Researcher: The target is a CMP/dCMP-type deaminase domain-containing protein from leotiomyceta.

Target sequence: MNSATGNPTLHGEMVAINNCTEILTDPEGEYRLTAAEASEVWPTLSLYTNAESCPMCASAIRWAGFREYIYGTSINTLIDKGWGQIRISSVDVFRQAFDLSNAGRLIADVLSNETDPYFSWQFDPERPCPDGCSRSDGTCRDI

Starting minibinder sequence: DDDLDDIRDLLREPLADGGEFELSLARGGRRRIVLQSRDDMIAIQVTVGDHTIYENFKADADSEDRAREARRRLLRLLDEVEALSAAEAR

In silico complex, binder last:
């Protein structure tokens, strides 16, 4: 769960990994894989994120061993736009995990000129809030 | 050639912290390359301009085969990073 639930670990990447695992292993679902079979699926999947994953999620991504992980807007750019971030890059996480037995592949800053604007609104009082939010005390909040 | 010898030298000892070097390419720009190695694992990080690709893989056998495999992957990663730059210019 995430900001709506108070669980600080449920970033979008974590939710995606958890949901994918549940879909694959559901005994009444389409795939009905065992845990061992599900673990073999991750290197066949690619993960795309608009924003660079935080070090918690980057570590989870590296453990999963996706075929490739691709992100747009970097942590540094998010910080420049006012978002709070742990200052550890996903590339650094992958470098510190280089000798895990599974393969990892990371492609940084893909089409960041198209993803960056999605992160420019929160702390800029001249930008409108996303639908369903209004600005209060300088930041956008759910109505 | 000269980059193969450099890669071979870097891979003689484990490089967990990473060994860096730069390649001069005819098209210009900065190319930052970091190699890491331990046992049969090699990782390559290639940065050209604002773009980075990172990849790790298991390499075979003796140091000669490892250096050639690393060079082949490095050259492919350089091509991929340049393709990202070309796609963004459009």
């Amino acid at each position: 769960m995430n900001s709506a639930t108070g669980n600080p670990t449920l970033h979008g990447e974590m939710v995606a990994i958890n949901n994918c695992t549940e879909i694959l292993t559901d005994p009444e679902g389409e795939y009905r894989l065992t845990a061992a079979e599900a673990s073999e699926v991750w290197p066949t999947l690619s993960l795309y994120t608009n924003a660079e994953s935080c070090p918690m999620c980057a570590s989870a991504i590296r453990w999963a061993g996706f075929r490739e992980y691709i992100y747009g807007t970097s942590i540094n750019t998010l910080i420049d736009k006012g978002w709070g971030q742990i200052r550890i890059s996903s590339v650094d996480v992958f470098r510190q995990a280089f000798d895990l037995s599974n393969a990892g592949r990371l492609i940084a800053d893909v089409l960041s000129n198209e993803t960056d604007p999605y992160f420019s609104w929160q702390f800029d009082p001249e930008r409108p809030c996303p639908d369903g939010c209004s600005r209060s005390d300088g930041t956008c909040r759910d109505i | 050639d000269d980059d193969l010898d450099d890669i071979r030298d870097l891979l003689r000892e484990p490089l967990a912290d990473g060994g860096e070097f730069e390649l001069s390419l005819a098209r210009g720009g900065r190319r930052r390359i970091v190699l890491q190695s331990r046992d049969d694992m090699i990782a390559i990080q290639v940065t050209v301009g604002d773009h980075t690709i990172y990849e790790n893989f298991k390499a075979d056998a003796d140091s000669e085969d490892r250096a050639r495999e690393a060079r082949r992957r490095l050259l492919r990663l350089l091509d991929e990073v340049e393709a990202l730059s070309a796609a963004e210019a459009r």

Modeller: Every structure and outcome here is a computed picture of the interface, with no laboratory measurement behind it.

Researcher: What happens with the binder edits M41->N and E55->T?

Modeller: Predicted affinity decreases, so the starting sequence remains the working design. On the binder's third strand, N41 keeps methionine's contact with target D99 and adds F98. On the fourth, E55 forms a salt bridge with target R105, which short, neutral threonine only grazes. Losing that charge pair is a plausible cost, though the edits are not separated.

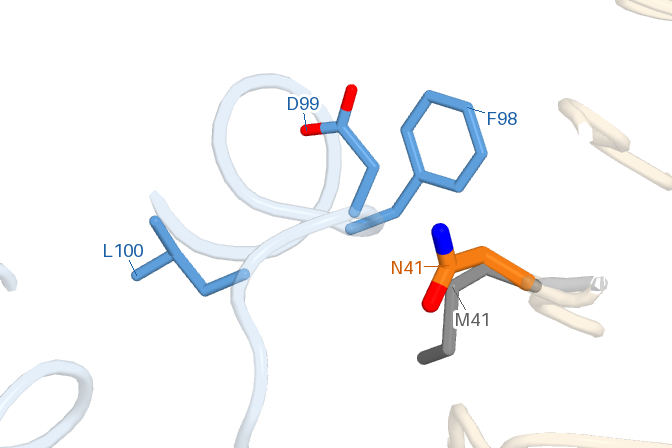
M41->N beside target F98, D99 and L100, with the old side chain gray, the new one orange and target residues blue. Only one of the repeated predictions is pictured each time, with dashes for its possible hydrogen bonds; the text follows the consensus of the predictions, so the two can differ.

Researcher: And N56->H with L77->I?

Modeller: Predicted affinity is essentially unchanged, and neither edit is kept. N56, on the fourth strand, hydrogen-bonds to the target backbone at F98, N102 and G104. Histidine keeps the last two bonds and gains one to target R62, while binder Q36 loses its hold on target R95. These gains and losses may cancel. In the second helix, I77 gives up only a faint touch on target R105.

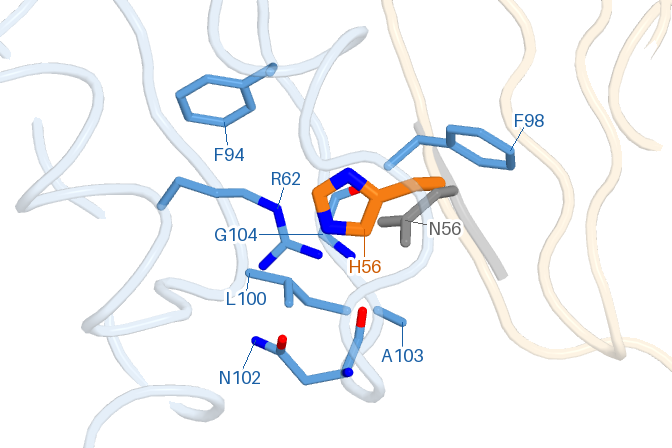
N56->H among target R62, F94, F98, N102 and G104.

Researcher: How about A16->V, G18->D, R38->F and Y54->E together?

Modeller: They lower predicted affinity and are dropped. Y54, on the fourth strand, lies against target F94 and R95 and hydrogen-bonds to the F94 backbone. Glutamate loses that bond and the R95 contact. In the binder's loops, V16 leaves target F98, D18 loses glycine's slight contact with R95, and F38 touches F98 and D99 without arginine's salt bridge. A charge may suit the greasy surface of F94 poorly, but any of these edits could contribute.

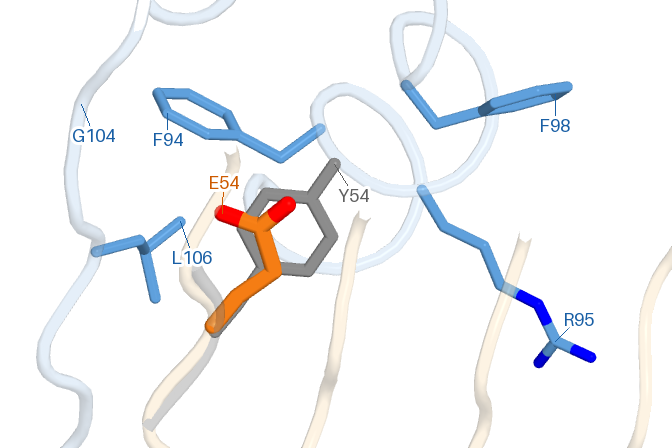
Y54->E near target F94, R95, F98 and L106.

Researcher: What do Q45->E and Y54->P do?

Modeller: Predicted affinity decreases sharply, and both are discarded. No reliable bound arrangement emerges, so there are no new contacts to read. Originally, Q45 on the third strand just brushes target V91 and R95, while Y54 pairs backbone to backbone with target L106. Proline lacks an amide hydrogen and fits strands badly, so I suspect it disrupts that pairing.

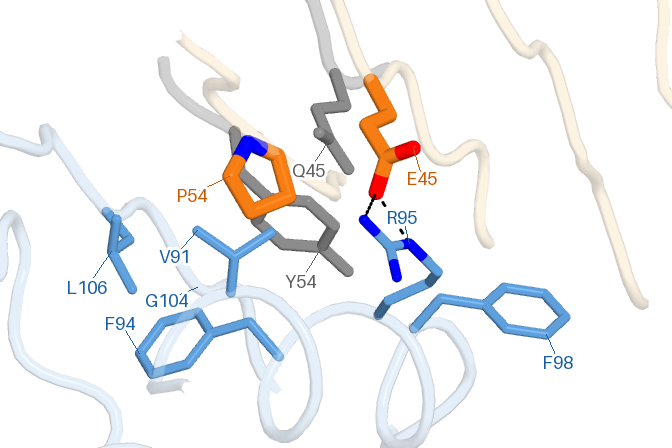
Y54->P and Q45->E with target V91, F94, R95, F98 and L106.

Researcher: What about the loop edits R38->S and D50->S?

Modeller: Predicted affinity increases, and this candidate becomes the working design. S38 stays against target F98 but gives up arginine's salt bridge to D99, so that bridge appears dispensable. Position 50 only skims target D109 before and after. Removing an acid near another acid could ease repulsion, but the contacts do not explain the gain or show which edit supplies it.

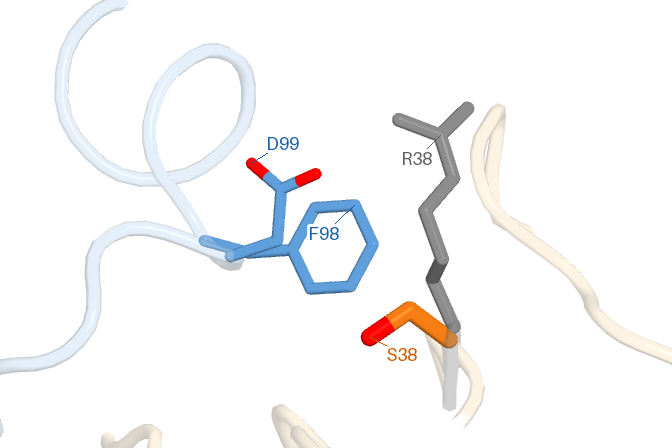
R38->S beside target F98 and D99.

Researcher: Then M41->A with L77->P?

Modeller: This pair decreases predicted affinity and is not retained. Alanine still meets target F98 and D99, as methionine does in the working design, though with less surface to offer. P77 loses the marginal contact with target R105, and proline could distort the binder's second helix. Either effect might outweigh the new hydrogen bonds to target R95 and D109.

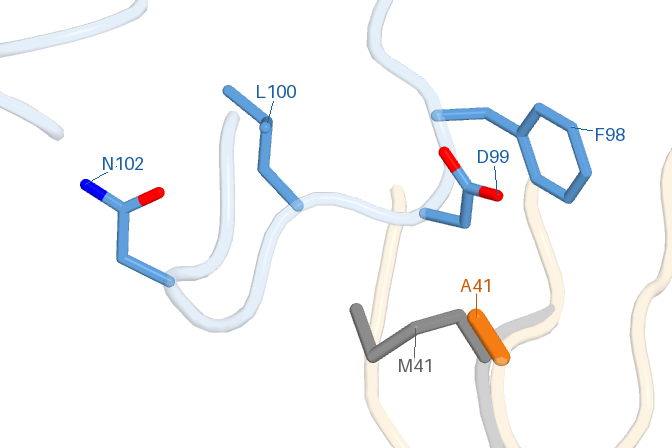
M41->A near target F98, D99, L100 and N102.

Researcher: How does a candidate with S37->Y, M41->F, A43->V and N56->D fare?

Modeller: Its predicted affinity is lower, so the working design stands. D56 gains a salt bridge to target R62 but loses the hydrogen bonds to the F98 and N102 backbone. Unlike asparagine or histidine, a charged aspartate side chain cannot donate such bonds. F41 and V43 still touch target F98, while Y37 loses serine's light contact with it. Binder A16 and Q36 also lose contacts, perhaps because the added bulk shifts the fit.

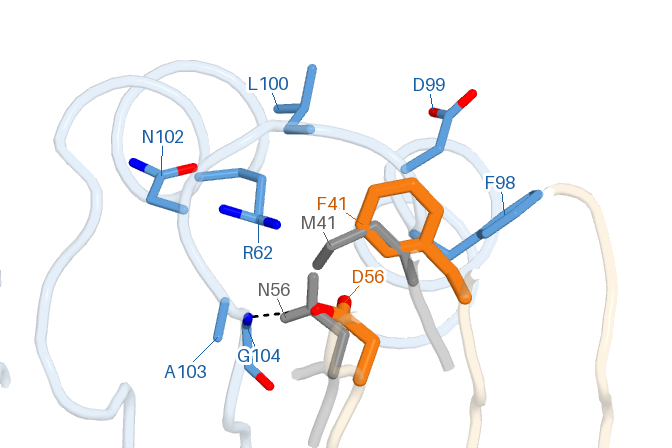
N56->D and M41->F around target R62, F98, D99, N102 and G104.

Researcher: What comes of K58->R and E88->Q?

Modeller: Predicted affinity holds about level, and the pair is not adopted here. On the fourth strand, R58 just reaches target S101, where lysine has no lasting contact. Near the end of the second helix, E88 merely grazes target S112, whereas glutamine hydrogen-bonds to it and to the backbone of D109 and L111. Extra modelled hydrogen bonds evidently need not bring a net gain.

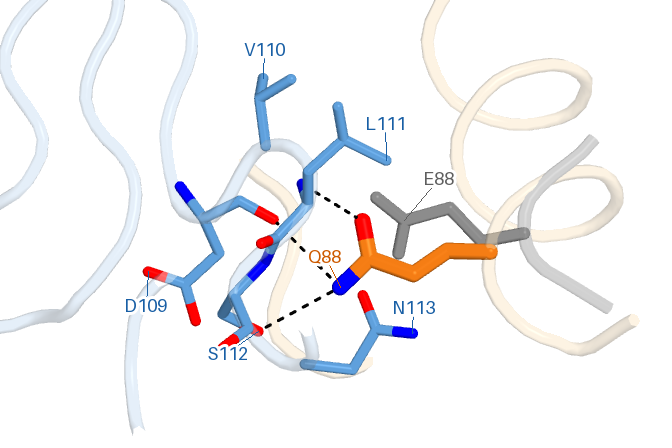
E88->Q alongside target D109, L111 and S112.

Researcher: And A16->L with M41->Q?

Modeller: There is a decrease in predicted affinity, and both are set aside. Each position loses contact with target F98, leaving Q41 against D99 alone. Leucine at 16 fails to hold the ring, as valine does, which suggests that a larger hydrophobic side chain is no advantage in this loop.

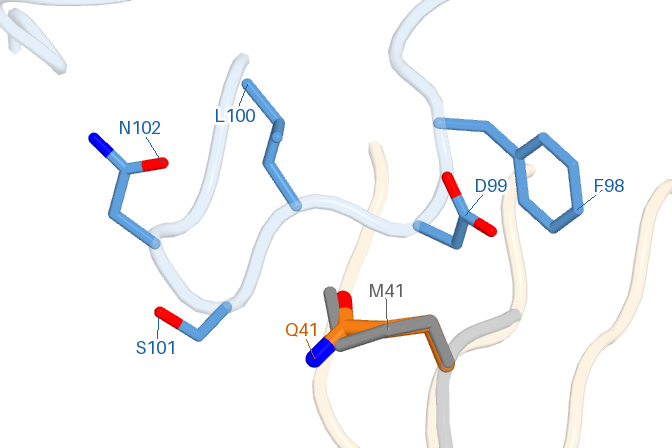
M41->Q near target F98, D99 and S101.

Researcher: Suppose S37->N and Y54->F are combined with K58->R and E88->Q?

Modeller: Predicted affinity increases, and all four enter the working design. F54 loses tyrosine's hydrogen bond to the target F94 backbone, but nestles against F94, R95 and now F98, retaining the backbone pairing with L106. A plain aromatic ring may suit this largely nonpolar patch. R58 hydrogen-bonds to the target backbone at S101 and Q88 at L111, while position 37 still only brushes F98. Since K58->R and E88->Q make little difference by themselves, the gain seems to need at least one of the other edits. F54 is the likelier contributor, but it is not isolated.

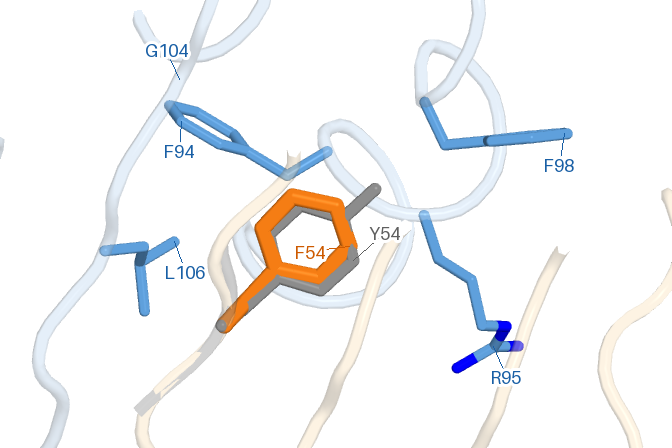
Y54->F among target F94, R95, F98 and L106.

Researcher: What is the effect of D2->F and H51->N?

Modeller: Predicted affinity falls, and neither carries forward. Position 2, in the first helix, stays clear of the target. On the fourth strand, H51 rests against target D109 and hydrogen-bonds to its backbone. Asparagine bonds to the backbone of both A108 and D109 but loses the snug contact, and binder S50 loses its bond to D109. The ring's shape may matter more than an extra hydrogen bond.

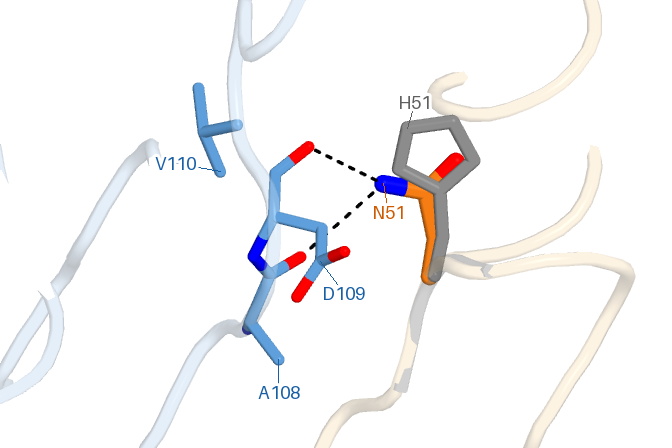
H51->N beside target A108, D109 and V110.

Researcher: How do A43->G and Q45->E work out on the third strand?

Modeller: They decrease predicted affinity, leaving the working design as it is. E45 turns a faint approach into contact with target V91 and a salt bridge to R95. However, glycine removes the methyl group that A43 sets against target F98, and binder A16 and M41 lose that ring too. Poorer coverage of F98 may outweigh the charge pair.

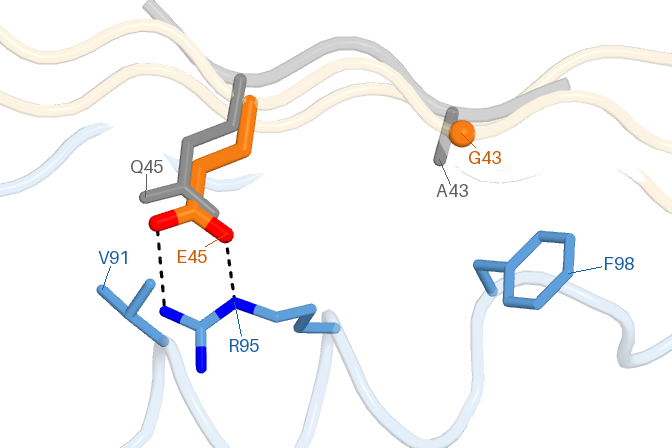
Q45->E and A43->G with target V91, R95 and F98.

Researcher: And if A43->G is paired with I53->V?

Modeller: Predicted affinity decreases here too, and the candidate is dropped. G43 again scarcely reaches target F98. On the fourth strand, V53 keeps isoleucine's contact with target I107, using one carbon fewer. Both edits trim nonpolar surface, and either could be responsible.

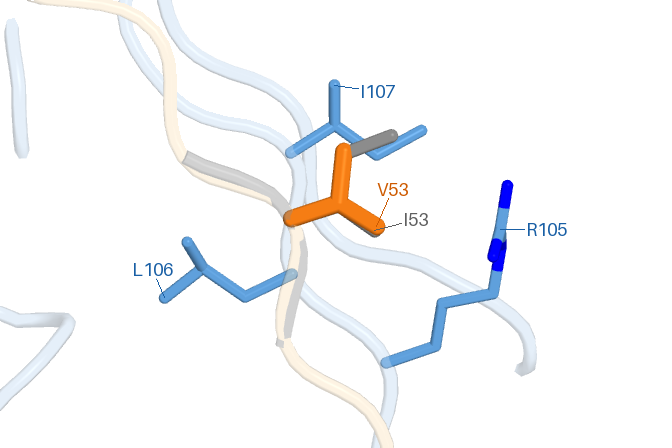
I53->V next to target R105, L106 and I107.

Researcher: What about R8->L with Q45->E?

Modeller: The result is lower predicted affinity, so neither stays. Position 8, in the first helix, makes no stable target contact either way. E45 again bridges to target R95, and binder A16 and M41 again lose F98, this time with A43 intact. The bridge might favor a slightly different fit, although an indirect effect of L8 is also possible.

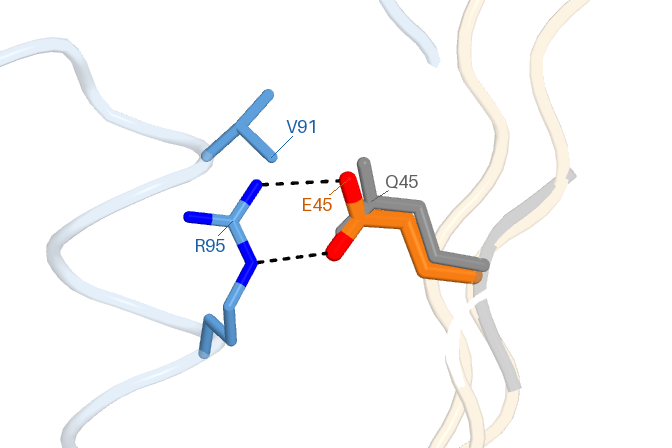
Q45->E beside target V91 and R95.

Researcher: Take R8->L with R30->G, then?

Modeller: Predicted affinity decreases, and the working design is unchanged. Neither position touches the target steadily, before or after. Elsewhere, binder E20 gains a salt bridge to target R95 and A16 loses F98. The contacts give no clear explanation, though glycine could loosen the binder's second strand.

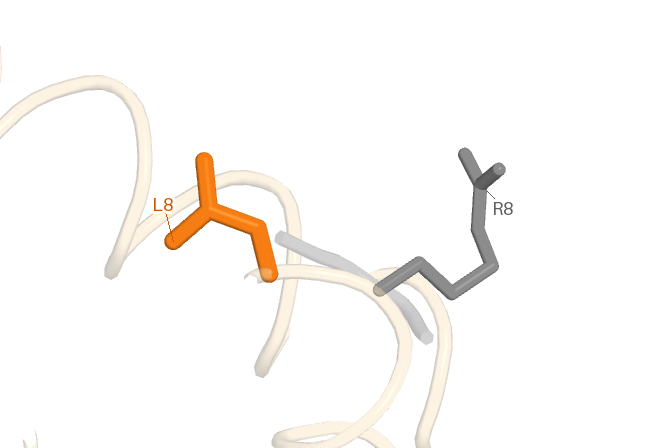
R8->L, with no target residue near enough to draw.

Researcher: What does G29->P do alongside A43->G?

Modeller: The combination reduces predicted affinity and is left behind. Position 29, on the second strand, lies away from the target with either residue. G43 largely loses target F98, as does binder A16. Glycine at 43 now accompanies a decrease with different partner edits, which supports a role for alanine's methyl group without proving it.

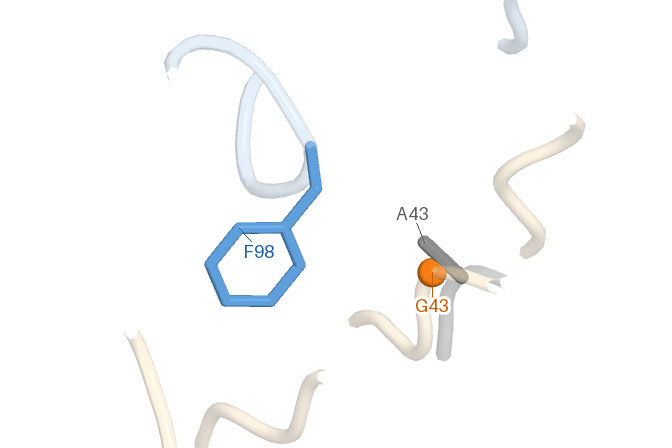
A43->G beside target F98.

Researcher: How about R58->N and R76->F?

Modeller: Predicted affinity goes down, so both arginines remain. The shorter N58 loses the hydrogen bond to the target S101 backbone. In the second helix, F76 removes a positive charge near target R105, which ought to relieve repulsion, but makes no lasting contact. Binder A16 also loses target F98. Any electrostatic relief appears insufficient to offset the other changes.

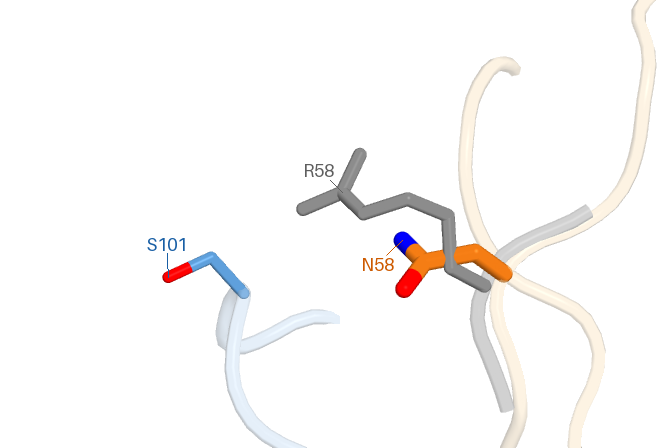
R58->N next to target S101.

Researcher: And N37->Q with E55->R?

Modeller: Predicted affinity decreases steeply, and both are rejected. Position 37 only grazes target F98 with either amide. R55, however, replaces the salt bridge to target R105 with a like charge, while binder M41 loses F98 and R58 loses its bond to S101. Charge reversal is the likely cause, consistent with the smaller decrease in the candidate carrying neutral T55.

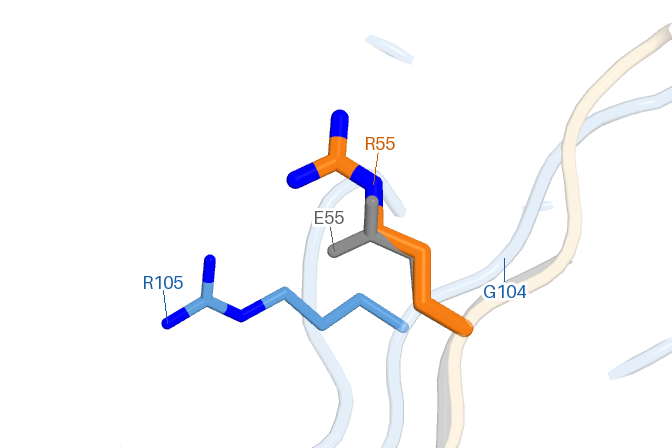
E55->R beside target G104 and R105.

Researcher: Which design is best overall?

Modeller: The working design carrying S37->N, R38->S, D50->S, Y54->F, K58->R and E88->Q. Its predicted affinity is far above the start's, and its interface is modelled with confidence.

Final sequence: DDDLDDIRDLLREPLADGGEFELSLARGGRRRIVLQNSDDMIAIQVTVGSHTIFENFRADADSEDRAREARRRLLRLLDEVEALSAAQAR

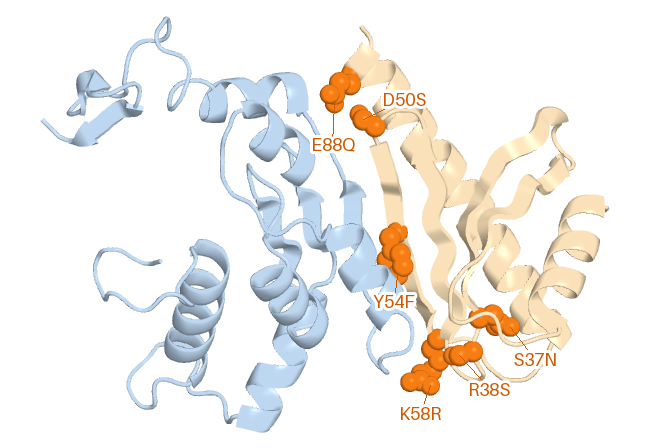
The final complex, with the target pale blue, the binder pale orange and side chains that differ from the start as orange spheres.

Researcher: What does this target want from a binder?

Modeller: The predictions favor an edge strand whose backbone pairs, at binder 52, 54 and 56, with target A108, L106 and G104. Along it, they favor a hydrophobic side chain at 53 against target I107, an aromatic ring at 54 against F94, R95 and F98, and a hydrogen-bond donor at 56, where asparagine and histidine fare alike. They also favor an acid at 55 facing target R105, which binder E80 engages as well.

Target F98 appears to want close coverage from small residues at binder 16, 38 and 43, together with M41 and Q36. At the margins, the favored design sets S50 and H51 against target D109, R58 against S101, L84 against V110 and Q88 against L111.

The predictions weigh most heavily against candidates with proline at 54 or a positive charge at 55. They also disfavor those with glycine at 43, a larger residue at 16, a replacement for M41, or an acid at 45, 54 or 56, even when a new salt bridge forms. Because every candidate combines edits, these preferences for individual positions remain inferences.